A small binder at a site built of strands and loops faces a chemical trade. Polar groups that give up their water need new hydrogen-bond partners, while side chains must fill the space between the proteins without crowding it. Here that problem was posed by a peptidase S1 domain-containing protein from Drosophila ananassae, the target of a 63-residue minibinder. All structures and binding outcomes below came from computer prediction, not measurement.

Target sequence: MTKGTVINERFLLTKAQDMSDDPNAIEVTMVDSTGSYEFLVDMVLKHPEYQAGYENDIALLRLSSPLPSTVKPICLIINPEYKKKMADLKYSFIINENNNALRKEVGRLTSDQCATRIGKPIDQNQFCVTIPLGTKYGSPGDVIGLDLNDAGKHMFVITGFASYSSNGITIVTDVVKHTEWIAESSRKY

Starting binder: MSRRTRPFPPAALVRIGGGTYRRRREVKTARDADGRERRVLVAVVTDDDTGEEVVFILAVLDD

Modelled complex:
Amino acid sequence: MTKGTVINERFLLTKAQDMSDDPNAIEVTMVDSTGSYEFLVDMVLKHPEYQAGYENDIALLRLSSPLPSTVKPICLIINPEYKKKMADLKYSFIINENNNALRKEVGRLTSDQCATRIGKPIDQNQFCVTIPLGTKYGSPGDVIGLDLNDAGKHMFVITGFASYSSNGITIVTDVVKHTEWIAESSRKY
Amino acid sequence: MSRRTRPFPPAALVRIGGGTYRRRREVKTARDADGRERRVLVAVVTDDDTGEEVVFILAVLDD
């Protein structure tokens, strides 16, 4: 099981690792406060440079029918000016777990620090975060992001999702570095 | 920063194959970044084969 993130009425963003290439083998369930609702997948699009395990661990799933307009997609950073502001992020927010903060600030490490902690280099399209002791985070597809205020409107923006975790470090697929691929793919198909 | 918890993205469970799962809902108390206590509705989904749990934040329950 993994999490998928709604990016528009027809597409989910998820991991490529262990994702079936057969849409018919994939079950999508929207989970909300009233119950669960199933959707069919008619296309699986793994990143063309995906390498098993880690590199470009990102995929799009196309739903066979549009989601209801009551389902609000997560915001992506596509604007180049905002992408530049994200380059020096020192923190991100994760979801709450077990009486921890509803959202929790987590430190973002440099690529060299990540490599030192896991004993190998990370991909240029990854980053890692430290997970505070006693915080449960890092299930595949767990969202990381920021609250932004754009023109007086507060929005939660995805910046990544968890790929795997090790020793208090979570390796994250950098969504901001994939936004052009996401936008082109979701428009084309 | 005190308003960072308000919008939560919709959650989707993605599964491969025809395995079964259980779902339960819970109301939990959590603290936001300002230390303010909030009530949070979550869904806990358990894979029947592996026992693995995935937690979805469904809503923040305001007063």
């Amino acid at each position: 099981m993994t999490k998928g993130t709604v990016i528009n009425e027809r597409f989910l963003l998820t991991k490529a690792q262990d994702m079936s290439d057969d849409p018919n083998a994939i079950e999508v369930t929207m989970v909300d406060s009233t119950g669960s609702y199933e959707f069919l997948v008619d296309m699986v699009l793994k990143h063309p440079e995906y390498q098993a395990g880690y590199e470009n661990d990102i995929a799009l799933l196309r739903l066979s029918s549009p989601l209801p307009s009551t389902v609000k997609p997560i915001c992506l950073i596509i604007n180049p000016e905002y992408k530049k502001k994200m380059a020096d992020l020192k923190y991100s927010f994760i979801i709450n777990e077990n009486n921890n903060a509803l959202r929790k600030e987590v430190g973002r490490l440099t690529s060299d620090q990540c490599a030192t902690r896991i004993g190998k280099p990370i991909d240029q399209n990854q980053f890692c975060v430290t997970i505070p002791l006693g915080t449960k985070y890092g299930s595949p597809g767990d969202v990381i992001g920021l609250d932004l205020n754009d023109a007086g409107k507060h929005m939660f923006v995805i910046t990544g999702f968890a790929s795997y975790s090790s020793n208090g470090i979570t390796i994250v697929t950098d969504v901001v570095k994939h936004t052009e691929w996401i936008a082109e793919s979701s428009r084309k198909y | 920063m005190s308003r960072r918890t308000r919008p939560f993205p919709p959650a989707a469970l993605v599964r491969i194959g025809g395995g079964t799962y259980r779902r339960r809902r819970e109301v939990k108390t959590a603290r936001d970044a300002d230390g303010r206590e909030r009530r949070v509705l979550v869904a806990v989904v358990t894979d029947d084969d592996t026992g693995e749990e995935v937690v979805f934040i469904l809503a923040v329950l305001d007063d």

Each candidate was made from the best design so far and compared with it, and its substitutions were carried forward only if predicted binding improved.

## Candidate 1: Phe8Val

Phe8, in a binder loop, rested against target Leu102. When Phe8Val was introduced, binding was predicted to weaken. The variant could not be placed reliably on the target, so its contacts were uncertain, but valine may have been too short to cover the nonpolar surface that the ring had reached.

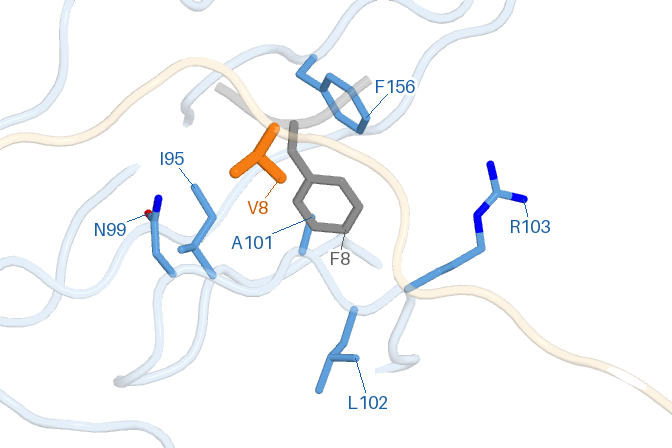
Phe8Val near target Ile95, Leu102 and Arg103, with the old side chain gray, the new one orange and target residues blue. The close-ups each come from a single predicted structure, whose polar contacts are dashed; the text counts only contacts that most of the models share.

## Candidate 2: Arg38Leu

Next came Arg38Leu, on the binder's third strand, where arginine also lay against target Leu102. Predicted binding was essentially unaffected. Leucine only grazed Leu102, which suggested that neither the charge nor the closer contact had contributed much.

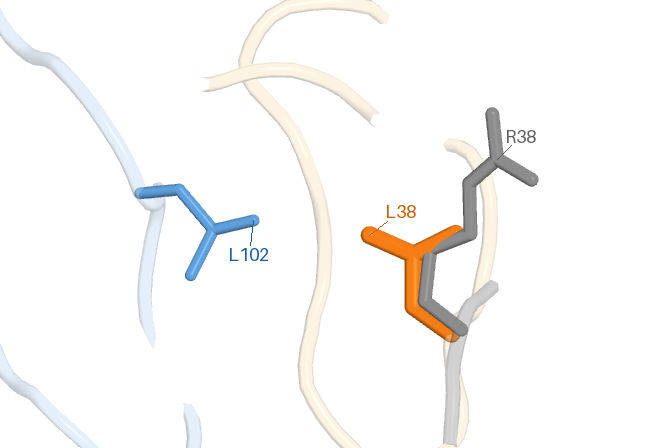
Arg38Leu beside target Leu102, with the old binder superimposed on the new pose.

## Candidate 3: Pro10Met, Val14Tyr and Ala43Thr

Pro10Met altered a loop residue touching target Val6, Val71 and Lys72, and Ala43Thr a third-strand residue just reaching target Val31. Val14Tyr fell in the first strand, where valine shared a backbone hydrogen bond with target Thr2 and nestled among Thr2, Met19 and Leu61.

The variant's affinity was estimated to be lower than that of the best design so far. No dependable binding geometry emerged. Tyrosine may have been too large for valine's space, although either other substitution could have been responsible.

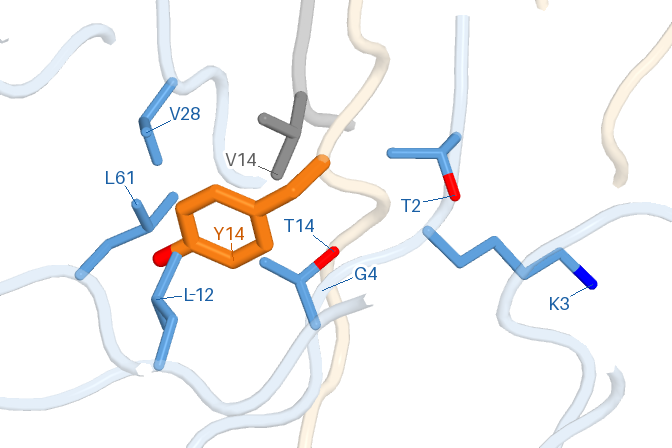
Val14Tyr among target Thr2, Val28 and Leu61, with the variant superimposed on the earlier pose.

## Candidate 4: Gly18Lys, Arg25Asn and Phe56Gln

Gly18Lys changed a loop glycine that skimmed target Glu27. Arg25Asn replaced a second-strand residue hydrogen-bonded to the backbone of target Ser33, and Phe56Gln a fourth-strand ring lying against target Lys3. This variant was predicted to engage the target less strongly than the best design so far. Its placement was uncertain, and the loss of glycine's flexibility, arginine's reach or the ring's surface could each have mattered.

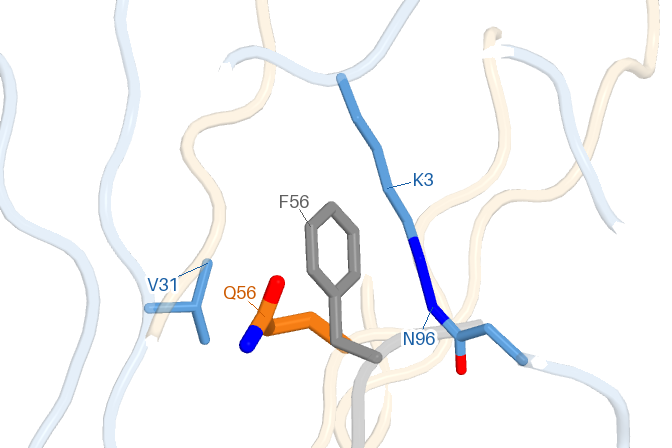
Phe56Gln with target Lys3, Val31 and Asn96.

## Candidate 5: Leu58Glu

Leu58, on the binder's fourth strand, touched target Val31, Asp32 and Ser33. With Leu58Glu introduced, binding was expected to stay about the same. Glutamate still met Val31 and Asp32, perhaps because its methylene groups could stand in for leucine while its charge stayed in water.

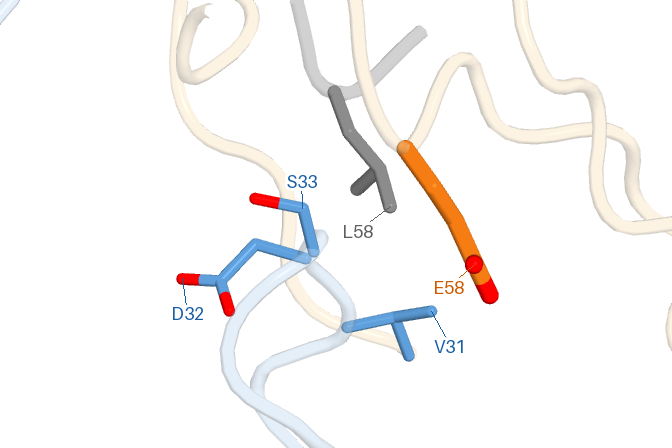
Leu58Glu beside target Val31, Asp32 and Ser33.

## Candidate 6: Ala12Phe, Arg15Lys and Leu58Ala

Here Leu58Ala, at the position just discussed, was examined with Ala12Phe and Arg15Lys in the first strand. Binder Ala12 paired its backbone with target Gly4. Binder Arg15 did likewise with target Glu27, formed a salt bridge to it and touched target Met1.

Predicted binding was diminished, and the complex was poorly defined. A bulky ring beside paired backbones might have pried them apart, but its effect could not be separated from those of the shortened side chains.

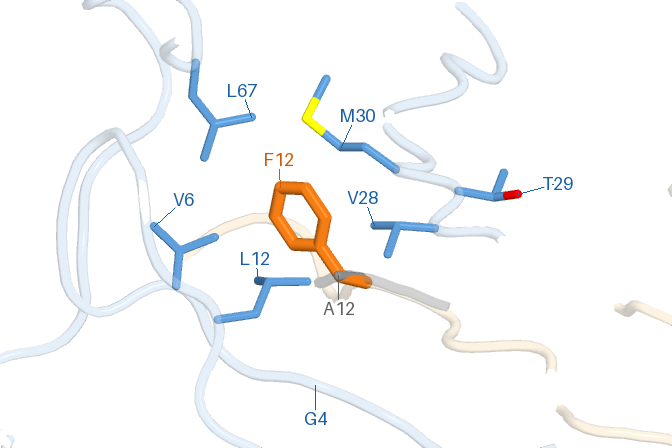
Ala12Phe among target Gly4, Val6, Leu12 and Met30.

## Candidate 7: Arg15Tyr, Tyr21Ser and Ala30Pro

Arg15Tyr replaced the binder's salt-bridge partner for target Glu27. On the second strand, Tyr21Ser changed a residue lightly touching target Thr29, Ser36 and Glu38, and Ala30Pro one resting on target Leu102. Computed affinity was lower than that of the best design so far, with no trustworthy arrangement to inspect. Losing the charge pair was one plausible cause. Another was proline, which lacks the backbone NH that strands use for pairing.

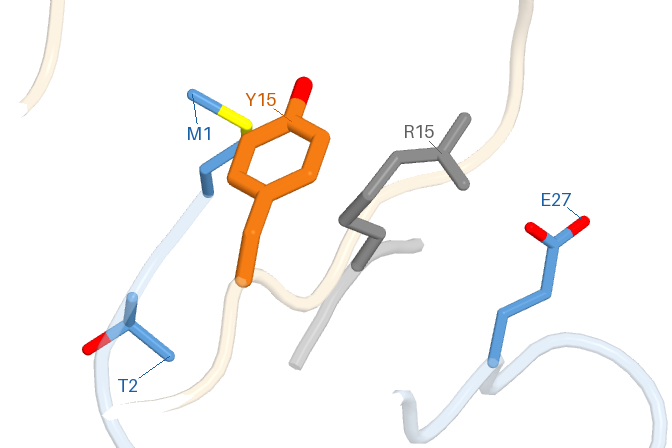
Arg15Tyr near target Met1, Thr2 and Glu27, with the variant superimposed on the earlier pose.

## Candidate 8: Arg23Met

Arg23, on the binder's second strand, contacted target Val31 and Gly35 and hydrogen-bonded to the backbone of Asp32 and Gly35. The Arg23Met variant was predicted to engage the target far more strongly than the starting binder, and it became the best design so far.

Methionine lay against target Val31 and Ser36. Binder Arg25 left target Ser33 to take over the bonds to Asp32 and Gly35, and binder Tyr21 gained a hydrogen bond to target Glu38. A flexible nonpolar chain probably suited Val31 better, at little cost because a neighbour supplied the polar bonds.

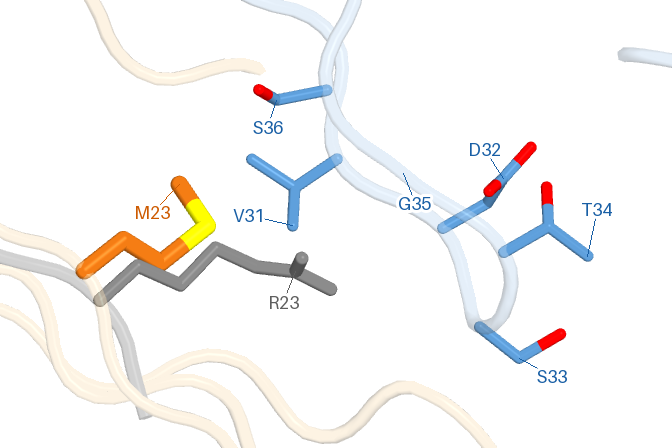
Arg23Met with target Val31, Asp32, Gly35 and Ser36.

## Candidate 9: Ala30Ser

Binder Ala30 sat against target Leu102. When Ala30Ser was introduced, modelled binding stayed about the same. Serine hydrogen-bonded to the backbone of target Asn100, Ala101 and Leu102, while a salt bridge between binder Arg6 and target Asp147 disappeared. These changes may have cancelled, or the new bonds may merely have replaced bonds to water.

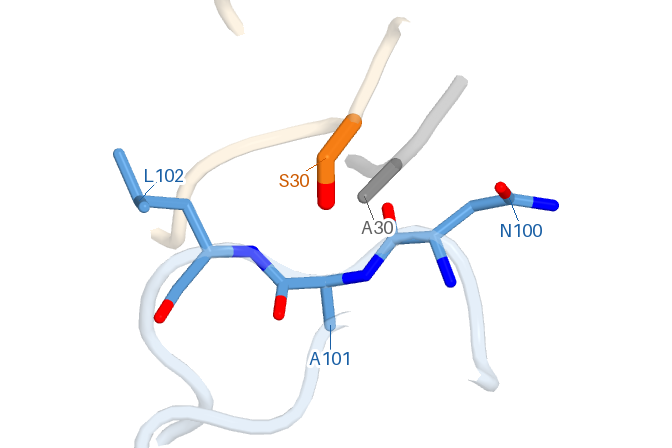
Ala30Ser beside target Asn100, Ala101 and Leu102.

## Candidate 10: Phe8Leu

This candidate carried Phe8Leu, at a loop position whose ring now touched both Ile94 and Leu102 of the target. Predicted binding was reduced. Leucine found no lasting contact, suggesting that, like valine earlier, it could not replace the ring's reach and broad face.

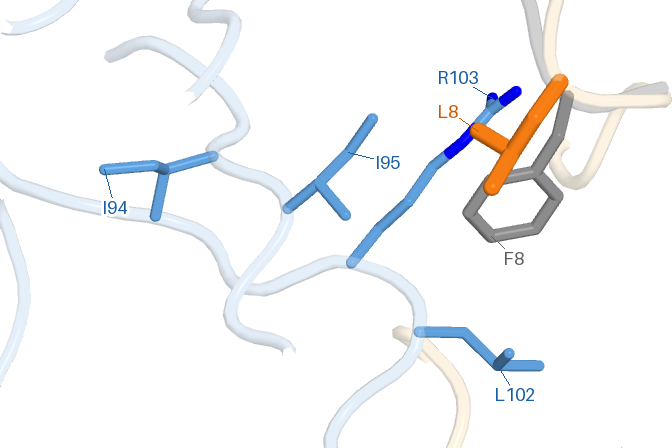
Phe8Leu near target Ile94, Ile95, Leu102 and Arg103.

## Candidate 11: Ala12Val

Binder Ala12, still paired with the backbone of target Gly4, also touched target Leu12 at this stage. The Ala12Val variant's affinity was estimated to be higher than that of the best design so far, and the substitution was kept.

Valine preserved both interactions and fitted more closely against Gly4. Binder Ala11 settled onto target Val31, although some contacts elsewhere went, including the bond from binder Tyr21 to target Glu38. Valine's branched side chain favors strand geometry and probably filled spare room without disturbing the pairing.

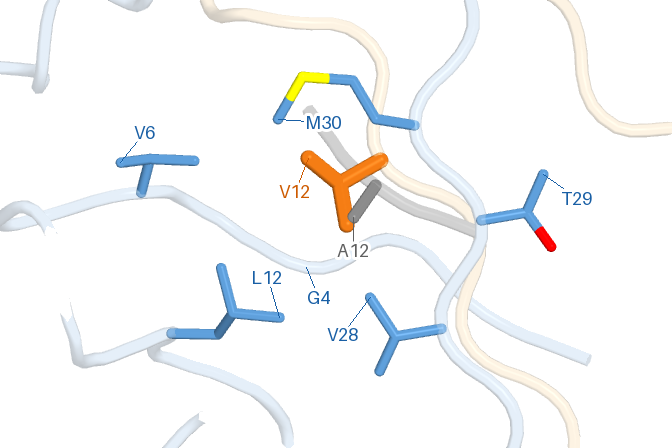
Ala12Val among target Gly4, Val6, Leu12 and Val28.

## Candidate 12: Val14Thr, Gly18Leu and Phe56Met

Val14Thr changed the binder residue lodged among target Thr2, Met19 and Leu61. It came with Gly18Leu, at the fringe of target Glu27, and Phe56Met, against target Lys3. The variant was predicted to engage the target far less strongly than the best design so far, and it had no well-defined placement. Threonine resembles valine in shape but might have buried a hydroxyl among nonpolar groups. The other substitutions could also have contributed.

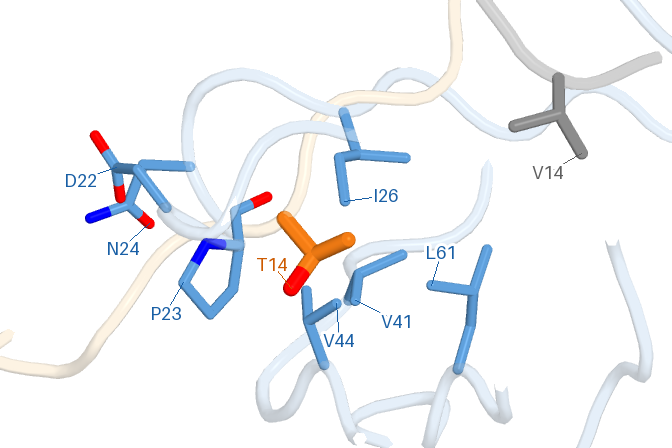
Val14Thr with target Ile26, Val41, Val44 and Leu61, the variant being superimposed on the earlier pose.

## Candidate 13: Phe8Leu, Gly17Arg and Val54Leu

Phe8Leu again replaced the ring beside target Leu102. Gly17Arg changed a loop residue paired with the backbone of target Ala25, and Val54Leu a fourth-strand residue touching target Met1 and Lys3. With all three introduced, binding was predicted to improve, and all were carried forward.

Arg17 kept its backbone pairing, lay along target Ala25 and Glu27, formed a salt bridge with Glu27 and hydrogen-bonded to the backbone of target Asn24. Leu54 additionally reached target Thr2, whereas Leu8 only brushed target Ile94. Elsewhere, binder Arg31 and Ile57 gained contacts while Ile16 and Val55 lost some. Since Phe8Leu alone had been unfavorable, the gain probably came from one or both of its companions.

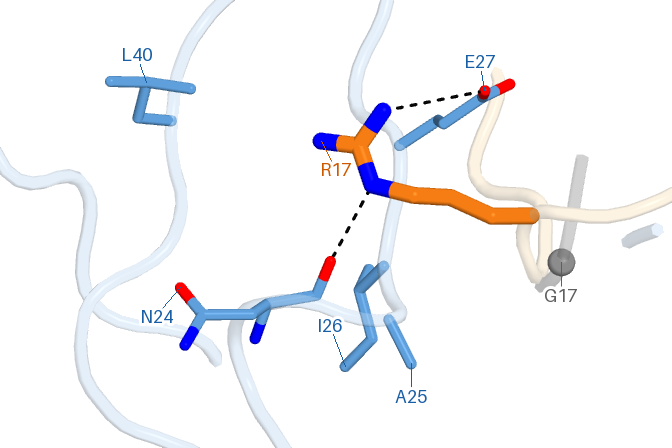
Gly17Arg with target Asn24, Ala25 and Glu27.

## Candidate 14: Ala33Ile, Val45Ala and Val60Phe

Here Ala33Ile changed a loop residue just within reach of target Ala101 and Arg103. Val45Ala and Val60Phe altered strand residues touching target Met1 and Leu102, respectively. Computed binding was little affected. Ile33 met target Phe93 and Glu105, and the other two kept their partners, but binder Arg31 lost its backbone bond to target Ala101. Gains and losses may have balanced.

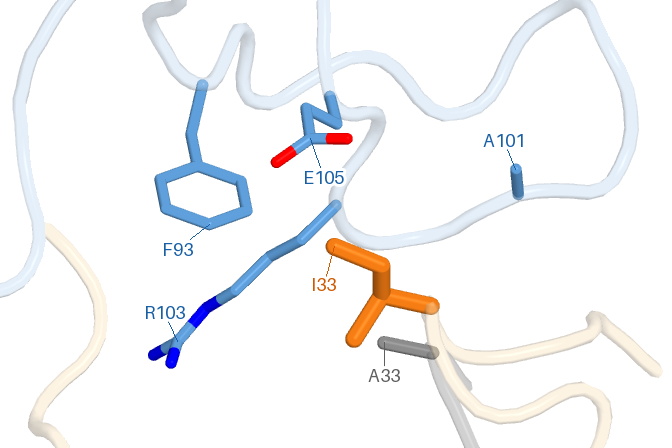
Ala33Ile near target Phe93, Ala101, Arg103 and Glu105.

## Candidate 15: Ala11Phe

Ala11, just before the binder's first strand, rested on target Val31 and shared a backbone hydrogen bond with it. The Ala11Phe variant's affinity was estimated to be far lower than that of the best design so far. Phenylalanine met target Thr5 and Val143 instead, and both links to Val31 vanished, as did the backbone bond from binder Arg31 to target Asn100. The ring apparently could not fit without displacing the backbone.

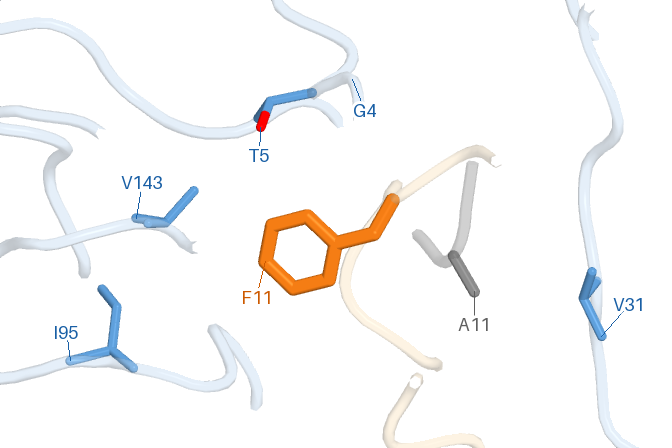
Ala11Phe among target Thr5, Val31 and Val143.

## Candidate 16: Ala11Val

Ala11Val replaced the same alanine beside target Val31 with a branched side chain. In the prediction, this variant engaged the target less strongly than the best design so far. Valine touched target Lys3 and Glu97 but lost the pairing with Val31, and binder Arg31 lost bonds to target Asn100 and Ala101. Despite a new backbone bond between binder Pro10 and target Val6, even modest bulk here seemed to shift the interface unfavorably.

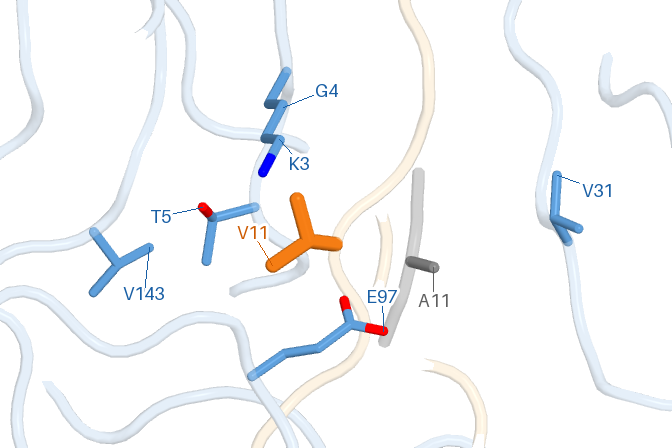
Ala11Val with target Lys3, Val31 and Glu97.

## Candidate 17: Val14Ser

Binder Val14 still paired with target Thr2 and contacted Met19 and Leu61. When Val14Ser was introduced alone, binding was predicted to weaken greatly, and no reliable complex was obtained. Small, polar serine probably left a nonpolar space underfilled. This agreed with the tyrosine and threonine candidates, suggesting that both size and hydrophobicity mattered.

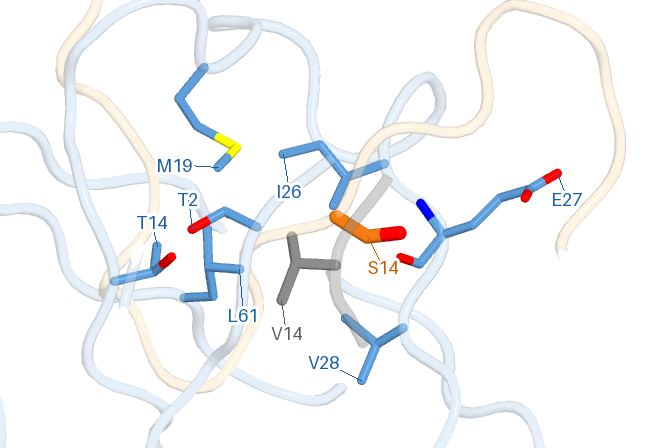
Val14Ser among target Thr2, Met19 and Leu61, with the variant superimposed on the earlier pose.

## Candidate 18: Val12His

Here Val12His was examined, replacing the binder valine that paired with target Gly4 and touched Gly4 and Leu12. Predicted binding was sharply diminished. The new contacts could not be established, but histidine was probably too large or too polar for this space, consistent with the earlier candidate that put phenylalanine there.

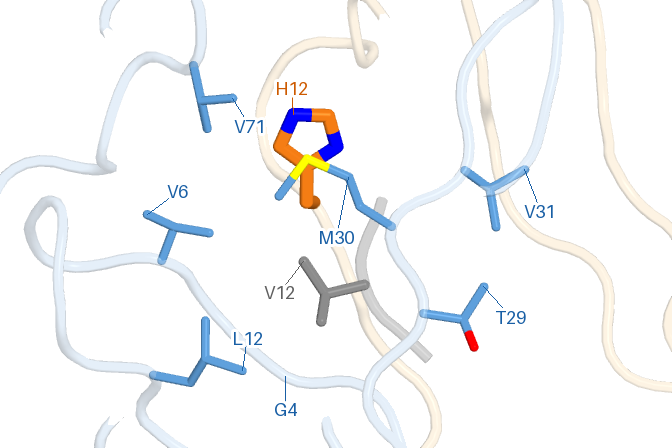
Val12His near target Gly4, Val6 and Leu12, with the variant superimposed on the earlier pose.

## The resulting design and its lessons

The best design overall was candidate 13, carrying Phe8Leu, Ala12Val, Gly17Arg, Arg23Met and Val54Leu. It was predicted to bind far better than the starting binder, and its interface was modelled with confidence.

Final binder: MSRRTRPLPPAVLVRIRGGTYRMRREVKTARDADGRERRVLVAVVTDDDTGEELVFILAVLDD

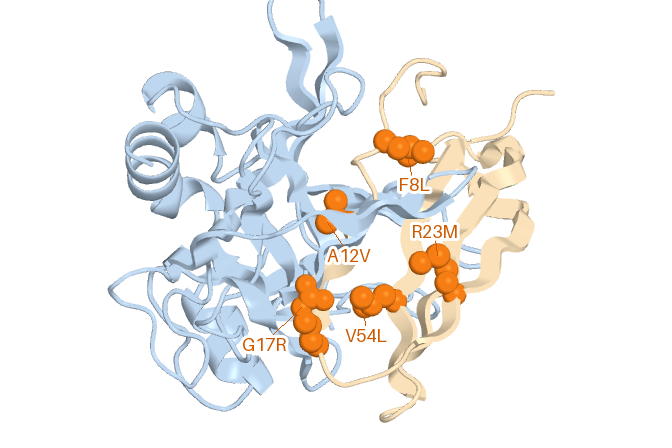
The final complex, with the target pale blue, the binder pale orange and side chains that differ from the start shown as orange spheres.

The predictions favored a binder whose residues 11 to 17 paired backbone to backbone with target Thr2 and Gly4 on one side and Ala25, Glu27, Thr29 and Val31 on the other. Within that stretch, they preferred small alanine at position 11 and compact, nonpolar valine at 12 and 14. Arginines at 15 and 17 complemented target Glu27, although neither position was varied alone.

Beyond that stretch, the clearest preference was for methionine at binder position 23 against target Val31, with Arg25 satisfying the nearby target backbone. Binder Arg31 paired with the target loop around Leu102, and the fourth strand added nonpolar contacts, including Leu54 against the start of the target chain. Binder positions 30, 38 and 58 tolerated the single substitutions tried.

The predictions argued against enlarging binder position 11, putting large rings at 12, making 14 polar, or shrinking Phe8 without compensating changes. Above all, they favored side chains that filled the available space while leaving the backbone pairing intact.